Designing an antibody Fv against CcdA

A loop glutamate, flanked by a tyrosine and a threonine, is the landmark of this site on the bacterial cytochrome c biogenesis protein CcdA. Around it lie polar helix residues and aromatic side chains on strands. All structures and binding effects here come from computation rather than experiment.

Target: MKDAIIVFVTTASKKEAQNIAKILLQEKLAACAQILPQMESFYMWQGKIQRDKEFLMLIKSRKKLFLKLEKTIQKHHAYETPQIVALPFAKASDSYLKWMTSCLASK

Starting design: VH: QVQLVQSGAEVKKPGASVKVSCKASGYTSTDFSIHWVRQAPGQGLEWMGTIKFRVGITNYAQKFQGRVSMTRDTSTSTVYMELSSLRYEDTAVYYCARRRRTRRGAFGSGGGFYFAYWGQGTLVTVSS VL: QSVLTQPASVSGSPGQSITISCTGTSSDIVDFDFLSWYQQHPGKAPKLMIYEVSKRASGVSSRFSGSKSGNTASLTISGLQAEDEADYYCFSYIEGNTSVFGGGTKLTVL

This is the structural model for those sequences.
């Protein structure tokens, strides 16, 4: 596998993240989906600082599956424009990449 | 400033289809969702489904799967709800509704899962 | 199947406090952190009163408050007034980007 990616997805609730994780695994669009503890998100909106509590997902997948993975996440995500950002693996152990290949859809 | 204006009342026969429009105005962004909620006479509110305006992705309540279709026209900022195979019990006021603002991952707005803006409602009467 | 259960009616006299309950049938389906409350007067569209359990919508009187405990959310109206007579609905996001309303509660001001 030469196109492994980690995908960051933010959700408003843990239940939403858990549902998305299950669906991605069932459809073989993710080898793993990790849900981090609740975080605080700070940002500007209409000149005012906003503070939200959110959850971050770390999703292990591959580049050729990204469009389908994104579409599936959007289908089950309440945000109109959810954060779905992929970073390529710089390096990974061979055994880890072999495991990822066995978990992911071939197409 | 945000306004949702719906099409006028309709009278339909059983078995027909109805298509209700909801025009959104007062927005600075196309990143919003429109939800459809109906209310039969003397009855409560019933959520029907939602469409994400920019991408066209829909989610429907199970009760309406196969009978409802939600679409949008980006050029006119208009959303459509079509209900087919109409029955007498589909007689209701149909509302479109919208959240206060867009939520984007890693940052969003408070209240993003709630309907701050409502259309005026469209009465659909199914009668022979 | 009603996922959110409300009493059919509640009543109170002017100046009293009343509480309307909204109980979920399963915590695995309903996300009570995103529960909202709507007021509807006859012939009018619903109006958002409370969102995210306890936050008041813009322009809503401080007489309205929301809370939750376990699988039950509550809308409390203090200093009850004649114009508070309306139907009240709870609403929640559920899994799969779908949503549900409670059955509604008619509030009568005596």
């Amino acid at each position: 596998m030469k196109d492994a990616i980690i995908v960051f997805v933010t959700t408003a609730s843990k239940k939403e993240a858990q549902n998305i994780a299950k669906i991605l695994l069932q459809e073989k669009l993710a080898a793993c989906a990790q849900i981090l503890p609740q975080m605080e998100s700070f940002y500007m909106w209409q000149g005012k600082i906003q503070r939200d509590k959110e959850f971050l997902m770390l999703i292990k997948s591959r580049k050729k599956l990204f469009l389908k993975l994104e579409k599936t996440i959007q289908k089950h995500h309440a945000y109109e424009t959810p954060q779905i950002v992929a970073l390529p693996f710089a390096k990974a152990s061979d055994s880890y990449l072999k495991w990822m290949t066995s978990c992911l859809a071939s197409k | 400033q945000v306004q949702l204006v719906q099409s006028g009342a309709e009278v339909k026969k059983p078995g027909a289809s109805v298509k209700v429009s909801c025009k959104a105005s007062g927005y600075t962004s196309t990143d919003f969702s429109i939800h459809w909620v109906r209310q039969a006479p003397g009855q409560g509110l019933e959520w029907m489904g939602t469409i994400k305006f920019r991408v066209g992705i829909t989610n429907y309540a199970q009760k309406f799967q196969g009978r409802v279709s939600m679409t949008r026209d980006t050029s006119t900022s208009t959303v459509y709800m079509e209900l087919s195979s109409l029955r007498y019990e589909d007689t209701a006021v149909y509302y479109c509704a919208r959240r206060r603002r867009t939520r984007r991952g890693a940052f969003g707005s408070g209240g993003g899962f709630y309907f701050a803006y409502w259309g005026q409602g469209t009465l659909v009467t199914v009668s022979s | 199947q009603s996922v959110l259960t409300q009493p059919a009616s509640v009543s109170g006299s002017p100046g009293q406090s009343i509480t309307i309950s909204c109980t979920g049938t399963s915590s695995d389906i309903v996300d009570f952190d995103f529960l909202s409350w709507y007021q509807q007067h006859p012939g009018k569209a619903p109006k958002l009163m409370i969102y995210e359990v306890s936050k008041r919508a813009s322009g809503v009187s401080s007489r309205f408050s929301g809370s939750k405990s376990g699988n039950t959310a509550s809308l409390t109206i203090s200093g009850l007034q004649a114009e508070d007579e309306a139907d009240y609905y709870c609403f929640s996001y559920i899994e799969g980007n779908t949503s549900v309303f409670g059955g509604g509660t008619k509030l009568t001001v005596l």

Numbering runs sequentially along each chain. Antibody residues are marked VH or VL, and unmarked residues belong to the target. Each trial is compared with the parent sequence, the best design so far.

Trial 1. Q: What does VH Arg103Thr do in CDR-H3? A: It is predicted to be tolerated, without improving on the parent sequence, and is not kept. Arginine forms a salt bridge with Asp52, whereas threonine only grazes Trp45. That bridge appears dispensable.

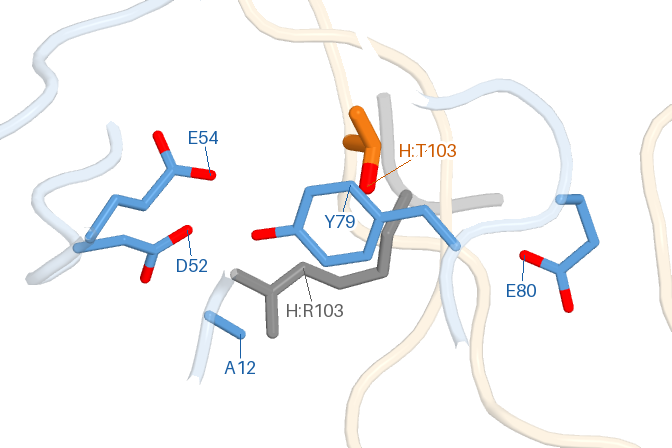
VH Arg103Thr near Asp52 and Glu54, with the old side chain gray, the new one orange and target residues blue. The close-ups each come from a single predicted structure, whose polar contacts are dashed; the text goes by what most predictions agree on, which may be fewer bonds.

Trial 2. Q: How does VH Arg100Leu fare in the same loop? A: The predicted effect is neutral, so the parent sequence stays. Neither side chain holds a lasting contact with the target, which probably explains the indifference.

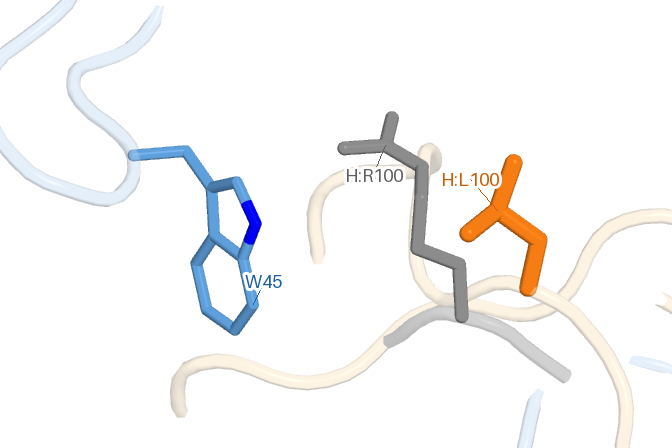
VH Arg100Leu, shown with Trp45.

Trial 3. Q: What follows from VH Arg101Tyr? A: Binding is expected to be about the same, and arginine stays. Both residues lie against Trp45, suggesting that its indole accepts either an arginine or an aromatic ring.

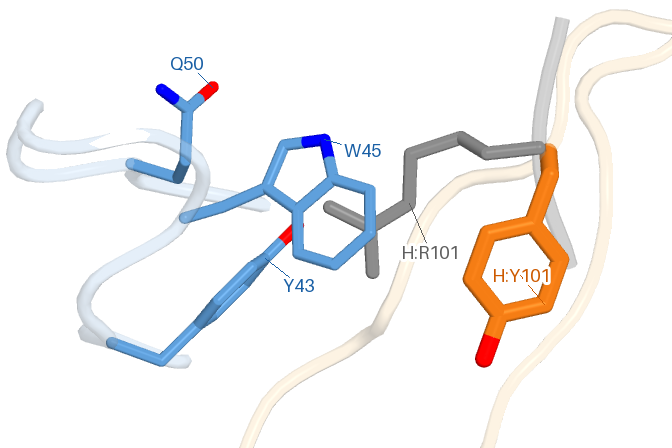
VH Arg101Tyr with Tyr43, Trp45 and Gln50.

Trial 4. Q: What happens when VH Arg99Trp and VH Phe113Tyr in CDR-H3 join VL Val30Glu in CDR-L1? A: The variant is expected to be a weaker binder and is dropped. Tryptophan rests on Ala78 but loses arginine's salt bridge to Glu80 and hydrogen bond to the Ala78 backbone. Tyrosine keeps the Ala78 contact but not the one with Ala12. In VL, the backbone bond from position 30 to Lys15 disappears, as do nearby contacts with Ser13. Any of these losses could contribute.

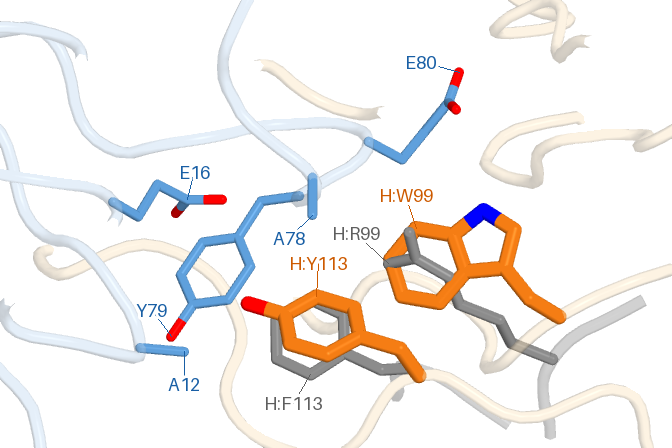
VH Phe113Tyr and VH Arg99Trp with Ala12, Ala78 and Glu80.

Trial 5. Q: How does CDR-H3 respond to VH Arg100Pro? A: Proline is predicted to be tolerated, but brings no gain and is not adopted. Like arginine and leucine, it has no persistent target contact, and the loop seems to accommodate its restricted backbone.

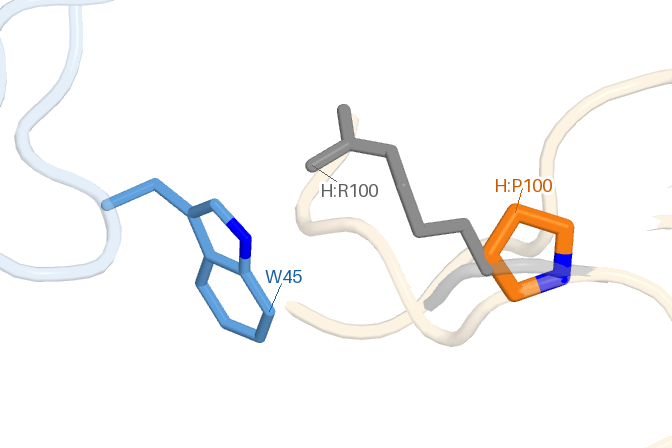
VH Arg100Pro, shown with Trp45.

Trial 6. Q: What is the effect of VL Gly96Ser in CDR-L3? A: The predicted effect is positive, and serine enters the parent sequence. Glycine only brushes Asn19, Lys75 and His76, while serine hydrogen bonds to Asn19 and His76 and sits against the histidine. A small hydroxyl side chain seems well suited to linking these two helix residues, even though VL Glu95 and VL Asn97 give up some packing.

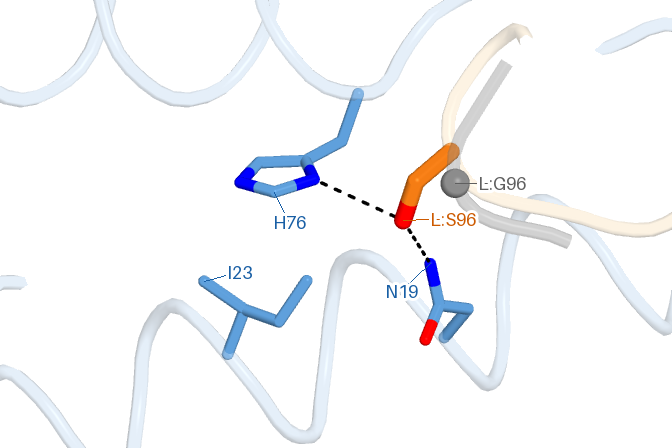
VL Gly96Ser with Asn19, Ile23 and His76.

Trial 7. Q: What does VH Ile57Pro do in CDR-H2? A: It is predicted to be severely damaging, so isoleucine stays. Both residues pack against Gln74 and Lys75, and the contacts do not explain so large a drop. Proline may strain a loop whose other residues hydrogen bond to this helix.

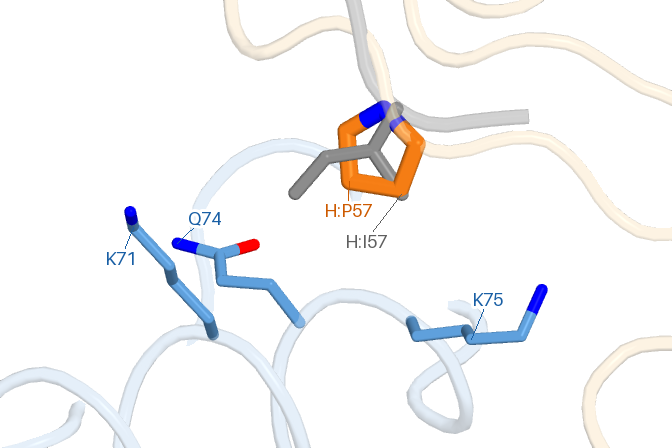
VH Ile57Pro with Lys71, Gln74 and Lys75.

Trial 8. Q: How do VH Phe32Lys in CDR-H1, VH Phe107Leu in CDR-H3 and VL Tyr93Asn in CDR-L3 fare together? A: This design is expected to be a much weaker binder and is discarded. Leucine touches Gln83 but loses phenylalanine's backbone bond to it and its packing against Ser41. Asparagine gives up tyrosine's hydrogen bond to Glu16 and contact with Ala78. Lysine, like its predecessor, scarcely reaches Glu80, while neighbouring VH Asp31 loses its bond to Thr81. No single mutation can be blamed.

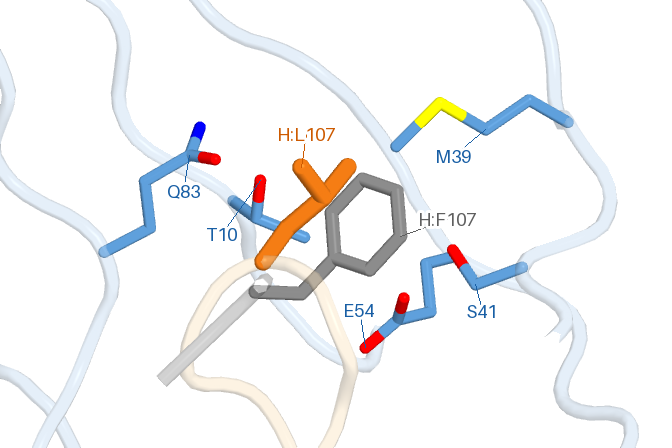
VH Phe107Leu with Met39, Ser41 and Gln83.

Trial 9. Q: What comes of VH Ser109Gly in CDR-H3? A: Little change in binding is predicted, and serine remains. Its backbone hydrogen bonds with Glu80 and Thr81 give way to a glancing contact with Thr81. Either they contribute little, or new CDR-H3 contacts with Tyr43 and Trp45 compensate.

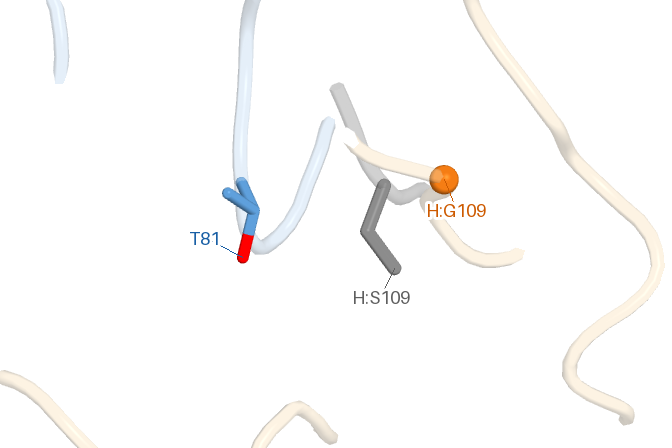
VH Ser109Gly beside Thr81.

Trial 10. Q: How does VL Ser96Asp compare with the parent sequence? A: Its predicted effect is negative, so serine is retained. Aspartate still hydrogen bonds to His76, but loses the packing there and the bond to Asn19. Some VH bonds to Tyr79 and Glu80 also go. The position may prefer a hydroxyl, which can both donate and accept hydrogen bonds, to a carboxylate.

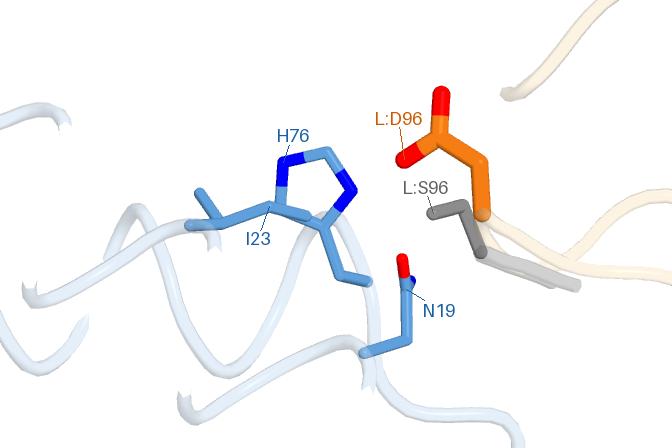
VL Ser96Asp with Asn19, Ile23 and His76.

Trial 11. Q: What happens with VH Ser33Tyr in CDR-H1? A: A far weaker binder is expected, and the mutation is rejected. Serine hydrogen bonds to Glu80 through its side chain. Tyrosine does so through its backbone and adds bonds to the main chain of His77, Ala78 and Tyr79. However, VH Lys52, VH Arg103 and VH Ser109 each lose a contact with that loop, so the ring may be crowding a tight space.

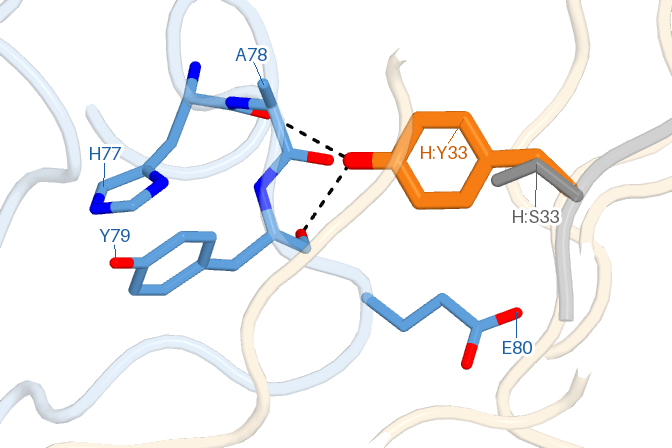
VH Ser33Tyr with the loop from His77 to Glu80.

Trial 12. Q: What does VL Glu95Leu do in CDR-L3? A: It is predicted to be advantageous and is carried forward. Glutamate hardly meets Asn19, whereas leucine settles against both Asn19 and Lys15. Lysine has a long hydrocarbon stem, which may explain why a nonpolar partner suits this spot better than an opposite charge.

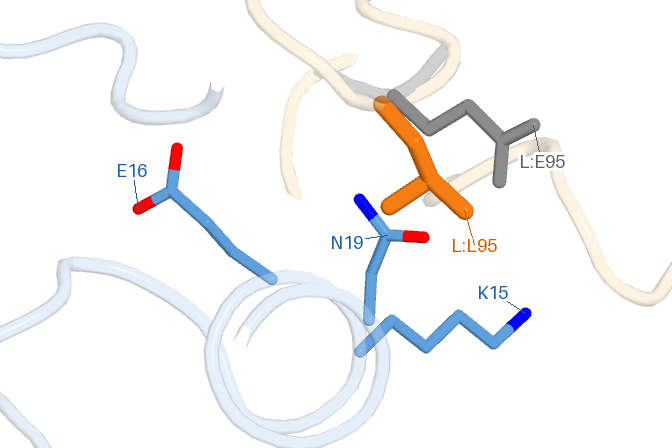
VL Glu95Leu with Lys15, Glu16 and Asn19.

Trial 13. Q: What is the outcome of VH Arg99Met? A: The mutation is predicted to be damaging, and arginine stays. Methionine makes no stable target contact, forfeiting the Glu80 salt bridge and the bond to the Ala78 backbone. Length alone seems insufficient without arginine's charge and hydrogen bond donors, which also fits trial 4.

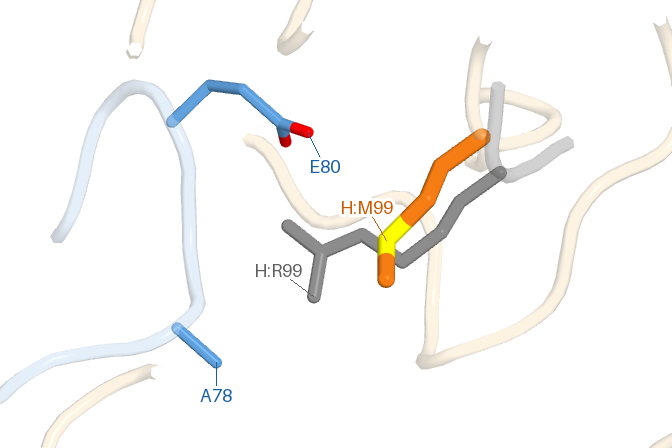
VH Arg99Met with Ala78 and Glu80.

Trial 14. Q: How does VH Ser109Glu fare? A: The predicted effect is negative, leaving the parent sequence unchanged. Glutamate leans on Trp45 and loses serine's backbone bond with Thr81. Since glycine loses that bond without a predicted penalty, a likelier cause is added bulk or negative charge near Glu80.

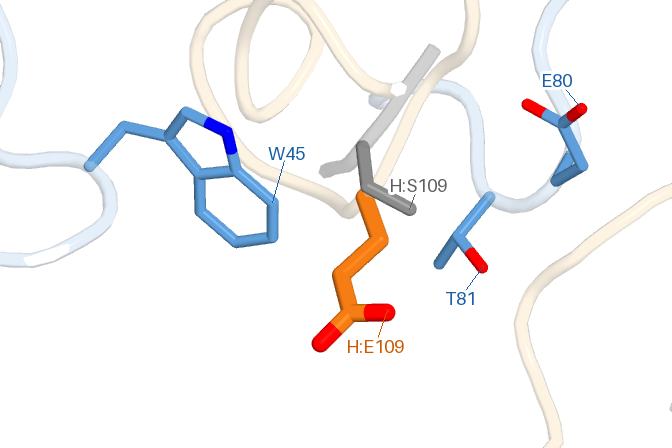
VH Ser109Glu with Trp45, Glu80 and Thr81.

Trial 15. Q: What results from combining VH Lys52Phe in CDR-H2 with VH Arg101Asn and VL Leu95Arg? A: The set is predicted to be highly damaging and is not kept. In the parent sequence, the lysine bonds to the backbone of Gln74, His77 and Tyr79, the arginine lies on Trp45, and the leucine meets Lys15 and Asn19. The variant cannot be placed reliably on the target, so its contacts are unknown. A phenyl ring cannot supply lysine's hydrogen bonds, but its share of the damage is not isolated.

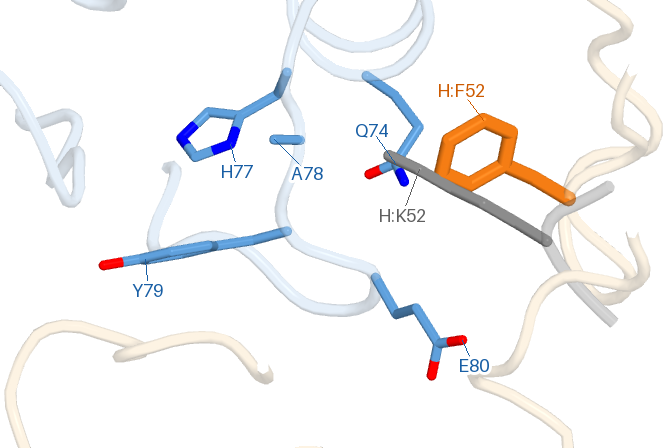
VH Lys52Phe with Gln74, His77, Tyr79 and Glu80.

Trial 16. Q: What do VH Val55Ile in CDR-H2, VH Arg103Tyr and VL Asn97Met do together? A: The variant is expected to be a weaker binder and is set aside. Isoleucine packs more fully against Gln74, and methionine preserves contacts with His77 and Ala78. Tyrosine still lies against Tyr43 and Trp45 but lacks the backbone bond to Tyr43. Elsewhere, VH Lys52 and VH Gly111 lose contacts with Glu80, and VH Phe113 leaves Ala12. These scattered losses may outweigh the added packing.

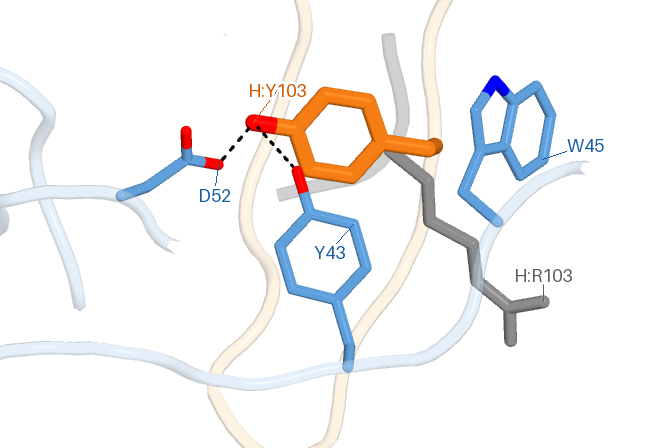
VH Arg103Tyr with Tyr43, Trp45 and Asp52.

Trial 17. Q: How do VH Thr102Ile and VH Arg104His in CDR-H3 fare alongside VL Tyr93Leu? A: The design is expected to be a stronger binder, and all three are kept. Isoleucine lightly touches Tyr43 and Trp45, where threonine has no regular contact. Histidine trades arginine's packing against Tyr79 for a faint contact with Tyr43. Leucine loses Glu16 but, unlike asparagine in trial 8, holds on to Ala78. A backbone bond to Lys15 shifts from VL Val30 to VL Ile29. The contacts do not clearly explain the gain, and credit cannot be divided.

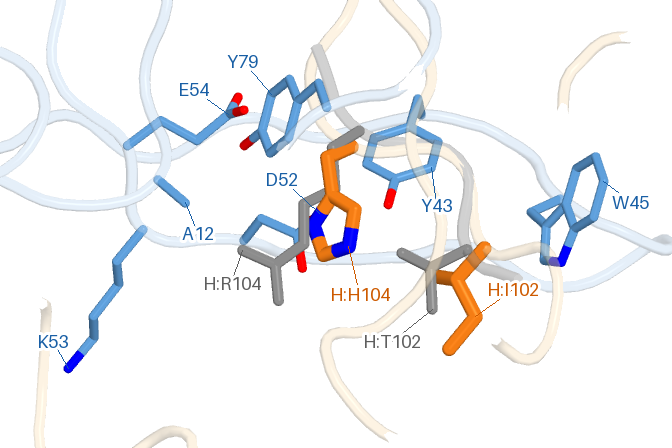
VH Arg104His and VH Thr102Ile with Tyr43, Trp45 and Tyr79.

The best design overall carries VH Thr102Ile, VH Arg104His, VL Tyr93Leu, VL Glu95Leu and VL Gly96Ser. It is expected to be a much stronger binder than the starting design, and its interface is modelled with confidence.

Final design: VH: QVQLVQSGAEVKKPGASVKVSCKASGYTSTDFSIHWVRQAPGQGLEWMGTIKFRVGITNYAQKFQGRVSMTRDTSTSTVYMELSSLRYEDTAVYYCARRRRIRHGAFGSGGGFYFAYWGQGTLVTVSS VL: QSVLTQPASVSGSPGQSITISCTGTSSDIVDFDFLSWYQQHPGKAPKLMIYEVSKRASGVSSRFSGSKSGNTASLTISGLQAEDEADYYCFSLILSNTSVFGGGTKLTVL

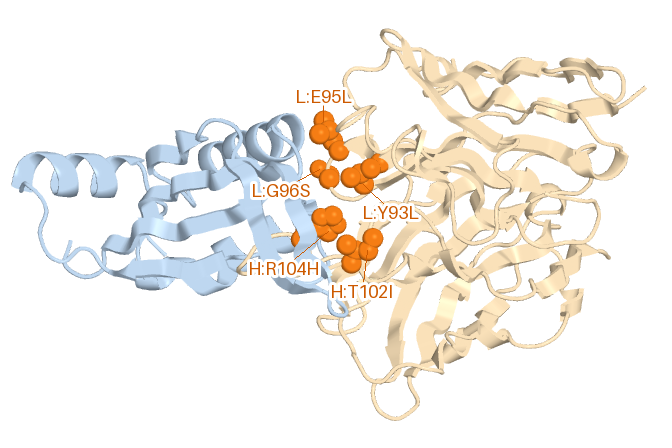
The final complex, with the target pale blue, the binder pale orange and the side chains that differ from the start as orange spheres.

The predictions favor a polar grip on the loop around Glu80: arginine at VH 99 for the salt bridge, a small serine at VH 33 and, judging mainly from its contacts, lysine at VH 52 for the target backbone. Along the helices they favor isoleucine at VH 57 against Gln74 and Lys75, leucine at VL 95 against Lys15 and Asn19, and serine at VL 96 linking Asn19 and His76. VH Ile102, VH His104 and VL Leu93 are supported only as a set, while VH 100, 101 and 103 accept the single mutations tried. The predictions argue against a nonpolar residue at VH 99, a large ring at VH 33, proline at VH 57, and acidic side chains at VH 109 or VL 96.